Mutations in a nanobody modelled against a response regulatory domain

The target was a response regulatory domain-containing protein from Pseudomonadota.

Target sequence, possibly one domain of the protein: MPIPAFLVEDSAVIRKNLIPTLAELAGVSVIAFAEGQADALEWLRSHDGQWQLVIVDLFLKEGSGLGIIAECKQKRPLAPVVVLTNYATADMRRRCLELGADAFFDKSSQLEEFFSYCEQHFVN

Starting nanobody (VHH), numbered sequentially rather than by an antibody scheme: QVQLQESGGGLVQAGGSLRLSCAASGSVVSISPITWYRQAPGKQREWVATMSRRGNTGYASSVEGRFTLSRDNAKNTVYLQMNSLKPEDTAVYYCNLLIRGRSYWGQGTQVTVSS

Structure prediction before any mutation:
Amino acid sequence: MPIPAFLVEDSAVIRKNLIPTLAELAGVSVIAFAEGQADALEWLRSHDGQWQLVIVDLFLKEGSGLGIIAECKQKRPLAPVVVLTNYATADMRRRCLELGADAFFDKSSQLEEFFSYCEQHFVN
Amino acid sequence: QVQLQESGGGLVQAGGSLRLSCAASGSVVSISPITWYRQAPGKQREWVATMSRRGNTGYASSVEGRFTLSRDNAKNTVYLQMNSLKPEDTAVYYCNLLIRGRSYWGQGTQVTVSS
Repeated sequence: MPIPAFLVEDSAVIRKNLIPTLAELAGVSVIAFAEGQADALEWLRSHDGQWQLVIVDLFLKEGSGLGIIAECKQKRPLAPVVVLTNYATADMRRRCLELGADAFFDKSSQLEEFFSYCEQHFVN
Repeated sequence: QVQLQESGGGLVQAGGSLRLSCAASGSVVSISPITWYRQAPGKQREWVATMSRRGNTGYASSVEGRFTLSRDNAKNTVYLQMNSLKPEDTAVYYCNLLIRGRSYWGQGTQVTVSS
């Protein structure tokens, strides 16, 4: 059964690439998305129990992915939060992991690792 | 120690086709996720297509319907068939294999699509 996920990504082009590929390669169904922190947190709070995974970019139109990681892990410490970002510095990786992110991937060089991670951890 | 060698790039007119090859130095192609990236001058590298370990494929929306991944396990070679090429497809194309959590990259092959 596909794993229901929420995607926080402000680029329509990136969403068009990711959403069908997550379904095809990893059995992850993106059931909704947001482009900023406030909308993302409102949706996640309103739809508690309907999602099992959050995929978050760090740099957003509004707010920050760091704030999303922090709140998700505060309220749902066992729900996986995976970072997928173009700003994959060692410092940002460390900060995300300290906030409790379950994994961290660079969109420009680690998409294969991201897809493989999702396939291995969430299928079935 | 796995080495990858891309080939098949070149100059082609818009609407044409090329087939890129990525030959691996060991029997790893059948068990590894396979990915192609491309990078145009002055631009960030972008994902093109991935074949998962199980053989399922995903494509960037800009190439879907035009590009096809395949593999030949007996030859330890991955192919990217590129049809209906556009000037926007001009880039250096890189092959990537993910083997036991480590990515291996080829040197890249240039594709140039003239209008």

All structures and effects on binding described here came from computation, not from experiment.

1. The first candidate carried Arg54→Tyr in CDR2 of the starting nanobody, which served as the baseline. Arg54 lay against target Glu119 and formed a salt bridge with it. The modelled interaction became much weaker, and the mutation was dropped. No reliable binding arrangement emerged, probably because a neutral aromatic ring could not replace the charge pairing with this helical glutamate.

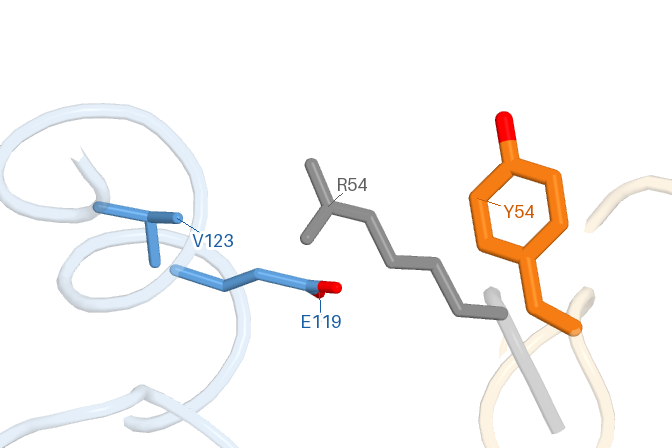
Arg54→Tyr overlaid on the baseline pose, with the old side chain in gray, the new one in orange and target Glu119 and Val123 in blue. Only one of the repeated predictions is pictured each time, with dashes for its possible hydrogen bonds; the text counts only contacts that most of the models share.

2. Arg54→Ile replaced the same partner of target Glu119 with a branched hydrocarbon. This weakened the modelled interaction, so arginine stayed. The nanobody again could not be placed with certainty. Both the aromatic and the aliphatic replacement lacked arginine's positive charge and flexible reach, suggesting that these properties mattered here.

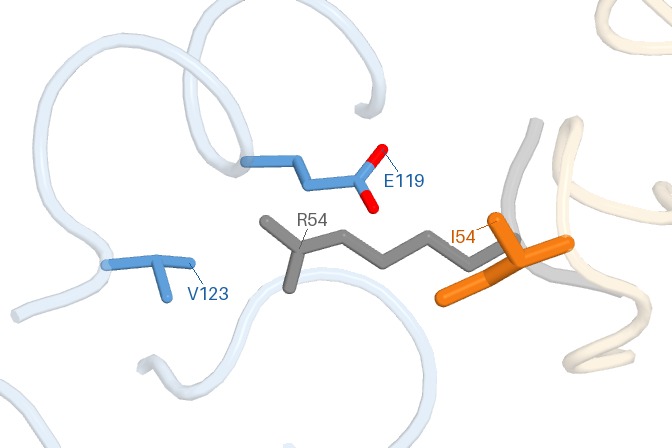
Arg54→Ile overlaid on the baseline pose, beside target Glu119 and Val123.

3. In CDR3, Asn96→Thr changed a residue that rested against target Glu112 and hydrogen-bonded to it. The modelled interaction was essentially unchanged, and the baseline was retained. Thr96 only grazed Glu112, while binder Tyr37 gained packing against that glutamate and binder Ser103 lost its hydrogen bond to target Glu113. The gains and losses may have offset each other.

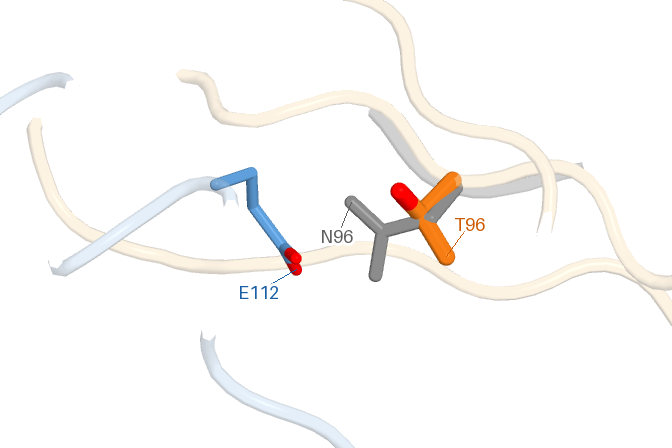
Asn96→Thr, shown with target Glu112.

4. Ser103→Thr added a methyl group to a CDR3 residue that hydrogen-bonded to target Glu112 and Glu113. The result was a much weaker modelled interaction, and serine was kept. The complex was too uncertain for contacts to be assigned. Because threonine preserved the hydroxyl, the likely difficulty was its branch, which could have crowded the site or turned the hydroxyl away from the carboxylates.

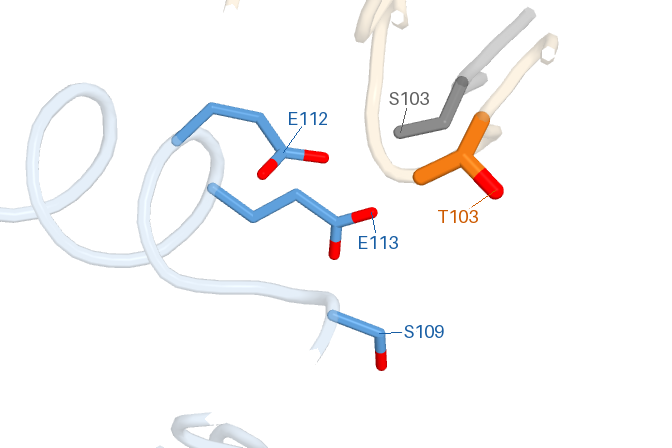
Ser103→Thr superimposed on the baseline pose, near target Ser109, Glu112 and Glu113.

5. Arg53→Thr shortened a CDR2 side chain that made only glancing contact with target Ser116, Glu119 and Gln120. The modelled interaction grew stronger, and this candidate became the baseline. Thr53 had no persistent contact with the target, so direct contacts did not explain the gain. Removing a long, flexible side chain that contributed little may have helped the loop settle.

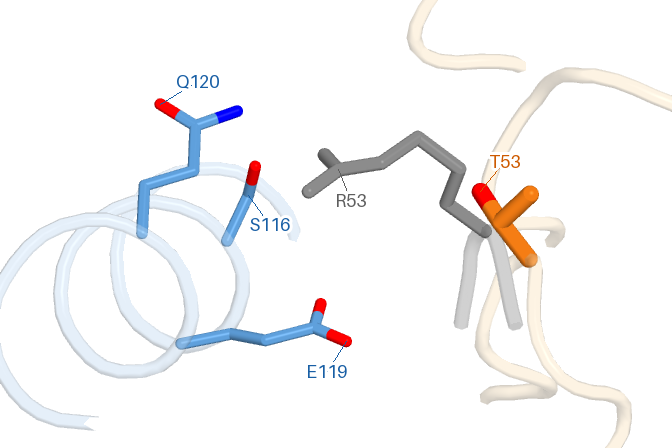
Arg53→Thr, shown with target Ser116, Glu119 and Gln120.

6. On the baseline now carrying Thr53, Leu98→Val altered a CDR3 residue that lay against target Glu112 and Glu113. The modelled interaction weakened sharply, and the mutation was not kept. No dependable pose was obtained. Leucine could cover the methylene groups of the two glutamates, a surface that the shorter valine may have been unable to reach.

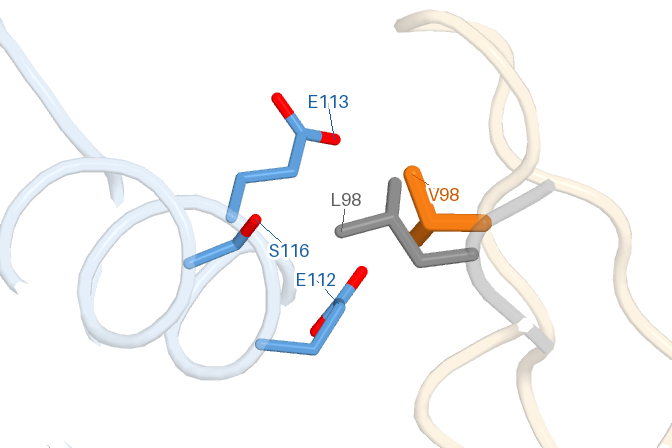
Leu98→Val overlaid on the baseline pose, with target Glu112, Glu113 and Ser116.

7. Thr57→Asp introduced a negative charge in CDR2, where threonine lightly brushed target Glu24 and Leu25. A far weaker modelled interaction followed, leaving the baseline unchanged. The binding geometry was unresolved. Repulsion from Glu24 was one possible cause, although the loss of threonine's own shape and hydroxyl could equally have been responsible.

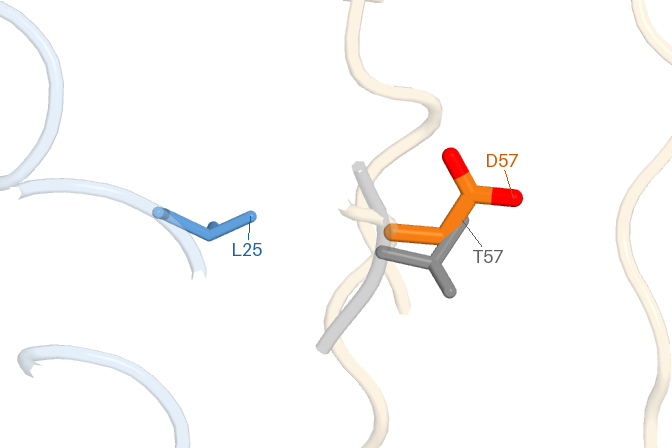
Thr57→Asp superimposed on the baseline pose, beside target Leu25.

8. Thr57→Pro placed a rigid, uncharged ring at the same position on the margin of target Glu24 and Leu25. The modelled interaction was again much weaker, and threonine was retained. This candidate also lacked a well-defined pose. Proline removes a backbone hydrogen-bond donor and may have distorted the end of CDR2; charge alone could not account for both results at this position.

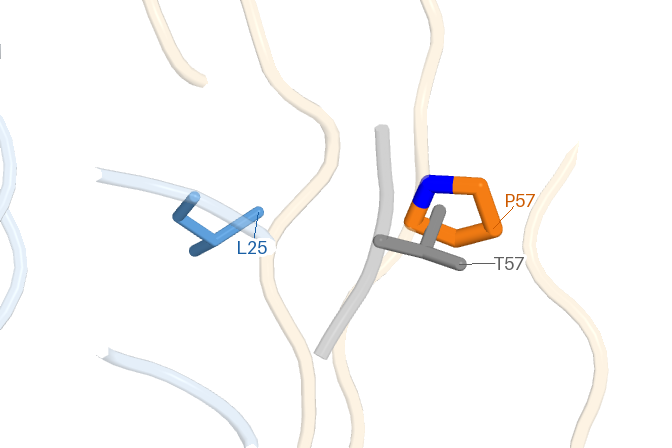
Thr57→Pro overlaid on the baseline pose, beside target Leu25.

9. Asn96→Tyr exchanged the small amide that hydrogen-bonded to target Glu112 for a large aromatic side chain. It greatly weakened the modelled interaction and was discarded. New contacts could not be assigned reliably. Since threonine had been tolerated without that hydrogen bond, excess bulk beside Glu112 was a more plausible cause than loss of the bond.

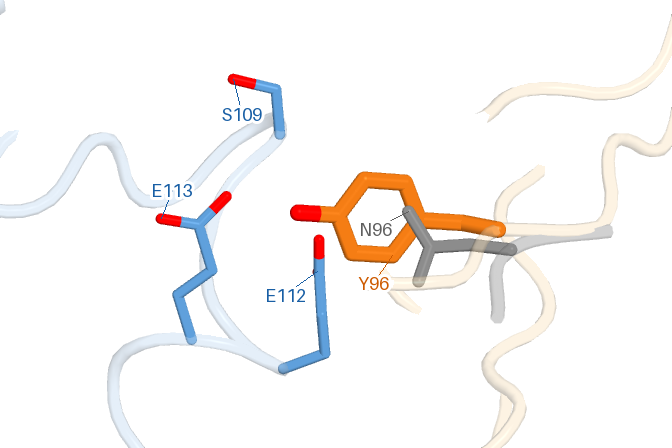
Asn96→Tyr placed on the baseline pose, near target Ser109, Glu112 and Glu113.

10. Pro33→Leu changed a CDR1 residue that had no lasting contact with the target. The modelled interaction strengthened, and Leu33 joined Thr53 in the baseline. The leucine nestled against target Glu112, Phe115 and Ser116. Elsewhere in the binder, Tyr37 gained packing against target Glu112, Thr50 met target Phe115, and Thr53 formed a hydrogen bond to target Glu119. In exchange, Tyr37 lost its packing against target Ser108 and Ser109, and binder Asn96 lost its hydrogen bond to Glu112. Leucine probably filled a space beside Phe115 and seated the nanobody more closely along that helix.

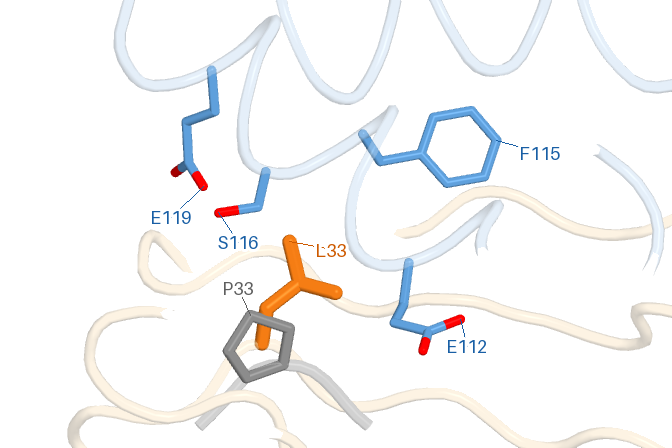
Pro33→Leu, shown with target Glu112, Phe115, Ser116 and Glu119.

11. Leu33→Arg put a positive charge where leucine contacted target Glu112, Phe115 and Ser116. The modelled interaction became far weaker, so Leu33 remained. The prediction did not settle on a trustworthy complex. Despite the nearby glutamates, this site appeared to suit a compact nonpolar group, and burying a long, charged side chain beside Phe115 may have been costly.

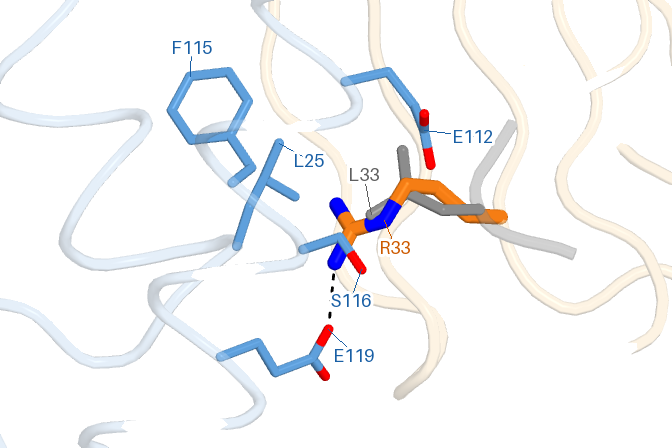
Leu33→Arg among target Leu25, Glu112, Phe115, Ser116 and Glu119.

12. Leu98→Asn substituted a polar residue of roughly similar shape for the leucine resting on target Glu112 and Glu113. This candidate had a much weaker modelled interaction and was set aside. Its placement on the target was uncertain. An amide can in principle hydrogen-bond to glutamate, but that possibility apparently did not compensate for the lost nonpolar surface.

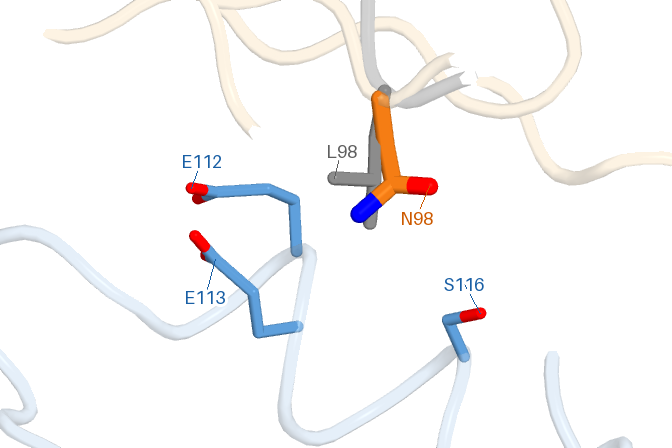
Leu98→Asn, shown with target Glu112, Glu113 and Ser116.

13. Ser52→Arg enlarged a CDR2 residue that had only marginal contact with target Leu25 and Glu119. The mutation made the modelled interaction much weaker and was not carried forward. No credible pose was found. There may have been too little room for arginine between the loop and the target, whatever its attraction to Glu119, which already had a partner in binder Arg54.

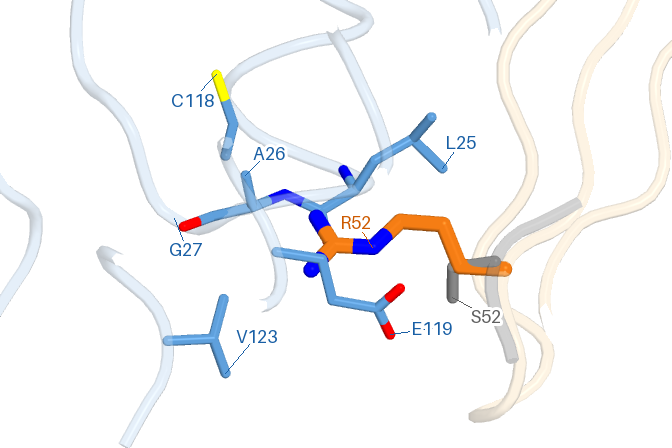
Ser52→Arg overlaid on the baseline pose, with target residues including Leu25, Cys118, Glu119 and Val123.

14. Leu98→Tyr brought an aromatic ring to the position lying against target Glu112 and Glu113. The modelled interaction weakened greatly, and the baseline stood. The orientation of the nanobody could not be established. Tyrosine offered ample surface for packing, but its longer, rigid ring probably did not fit the space that leucine occupied.

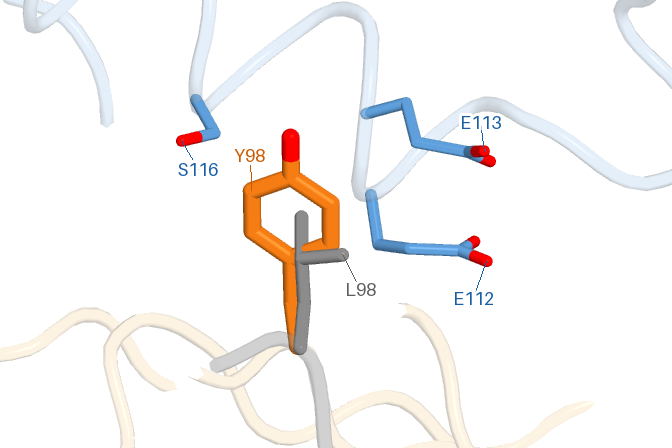
Leu98→Tyr beside target Glu112, Glu113 and Ser116.

15. Thr57→Ile kept the branching of the threonine that skimmed target Glu24 and Leu25, while making it larger and nonpolar. The modelled interaction was much weaker, and Thr57 stayed. Ile57 made the same faint contacts. Binder Tyr37 and Leu98 both lost their packing against target Glu112, although binder Asn96 regained its hydrogen bond to it. Together with the aspartate and proline results, these distant changes suggested that threonine helped set the shape of CDR2 or the seating of the nanobody.

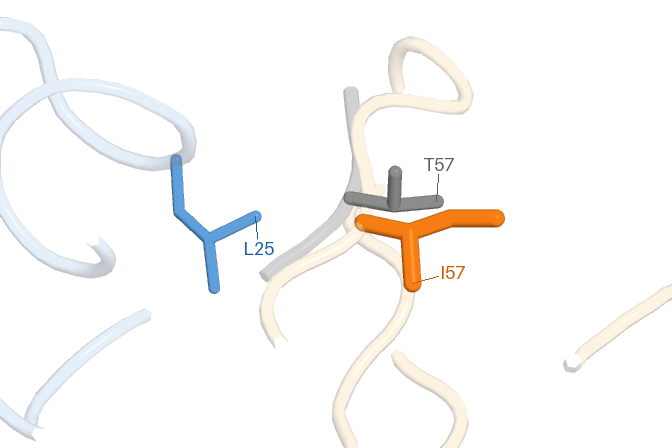
Thr57→Ile, shown with target Leu25.

16. Leu98→Ser left a small hydroxyl-bearing side chain where leucine had covered target Glu112 and Glu113. A large weakening of the modelled interaction resulted, and leucine was kept. The pose was too doubtful to interpret. With valine, asparagine, tyrosine and serine all disfavored, the position seemed to depend on leucine's combination of size, shape and hydrophobicity.

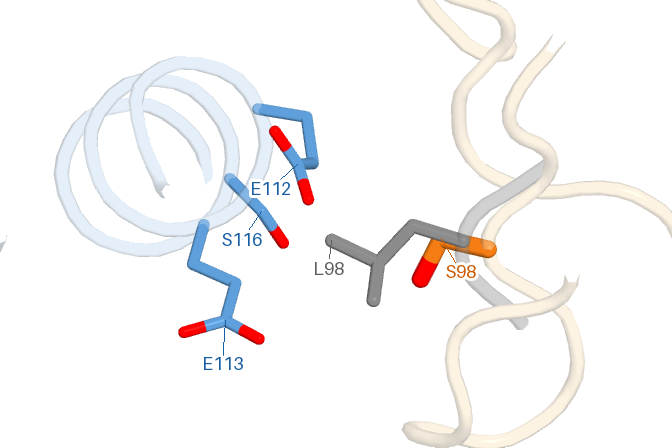
Leu98→Ser superimposed on the baseline pose, with target Glu112, Glu113 and Ser116.

17. Ile31→Glu replaced a hydrophobic CDR1 residue that made no sustained contact with the target. The modelled interaction became stronger, and the mutation entered the baseline. Glu31 likewise did not engage the target, and binder Tyr37 lost a hydrogen bond to the backbone of target Leu111. The contacts therefore did not explain the gain; an indirect effect on the CDR1 loop was possible.

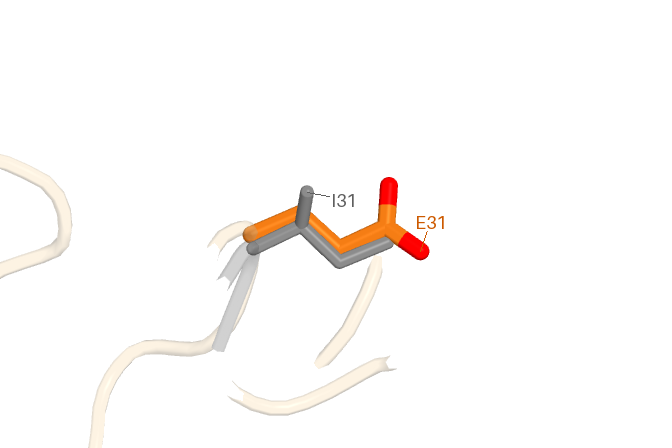
Ile31→Glu, with no target residue near enough to be shown.

The best design carried Ile31→Glu + Pro33→Leu + Arg53→Thr, and its modelled interaction was much stronger than that of the starting nanobody.

Final sequence: QVQLQESGGGLVQAGGSLRLSCAASGSVVSESLITWYRQAPGKQREWVATMSTRGNTGYASSVEGRFTLSRDNAKNTVYLQMNSLKPEDTAVYYCNLLIRGRSYWGQGTQVTVSS

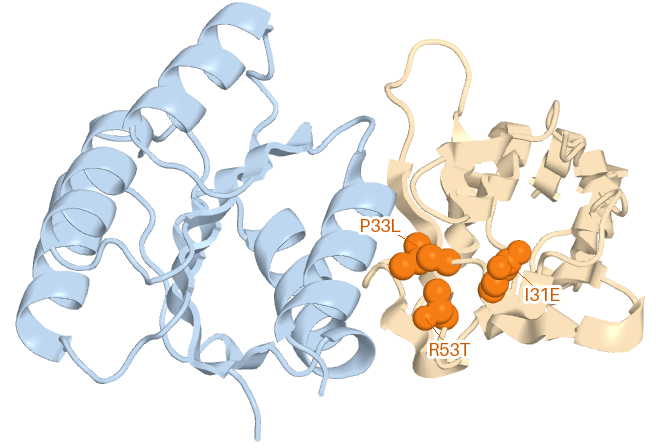
The whole final complex, with the target in pale blue, the binder in pale orange and the side chains that differ from the start as orange spheres.

The final interface was predicted with confidence and centered on the target helix bearing Glu112, Phe115 and Glu119. Binder Leu33, Tyr37, Asn96 and Leu98 surrounded Glu112, with Tyr37 and Ser103 supplying hydrogen bonds. Binder Thr53 hydrogen-bonded to Glu119, while Arg54 formed a salt bridge with it and touched target Val123. Binder Thr50 met target Leu25 and Phe115, and binder Asn56 also rested on Leu25. In the nanobody framework, Trp47 lay against target Asn17, Thr21, Leu111 and Phe115, Ser61 engaged target Lys16 and Asn17, and Arg45 hydrogen-bonded to the backbone of target Ser108. The framework residues, Thr50 and Asn56 were never mutated, so their importance was inferred from contacts alone.

For this target, the predictions favored a binder with leucine at 33 beside target Phe115, leucine at 98 across target Glu112 and Glu113, and arginine at 54 opposite target Glu119. They also favored small polar binder residues around these contacts: serine at 52 and 103, threonine at 53 and 57, and asparagine or threonine at 96. Glutamate was preferred to isoleucine at 31, for no evident reason. They disfavored adding arginine at 33 or 52 despite the acidic surface, placing tyrosine at 54, 96 or 98, and removing the charge at 54. Even conservative changes at 98 and 103, and every replacement tried at the lightly contacting position 57, carried a large predicted cost.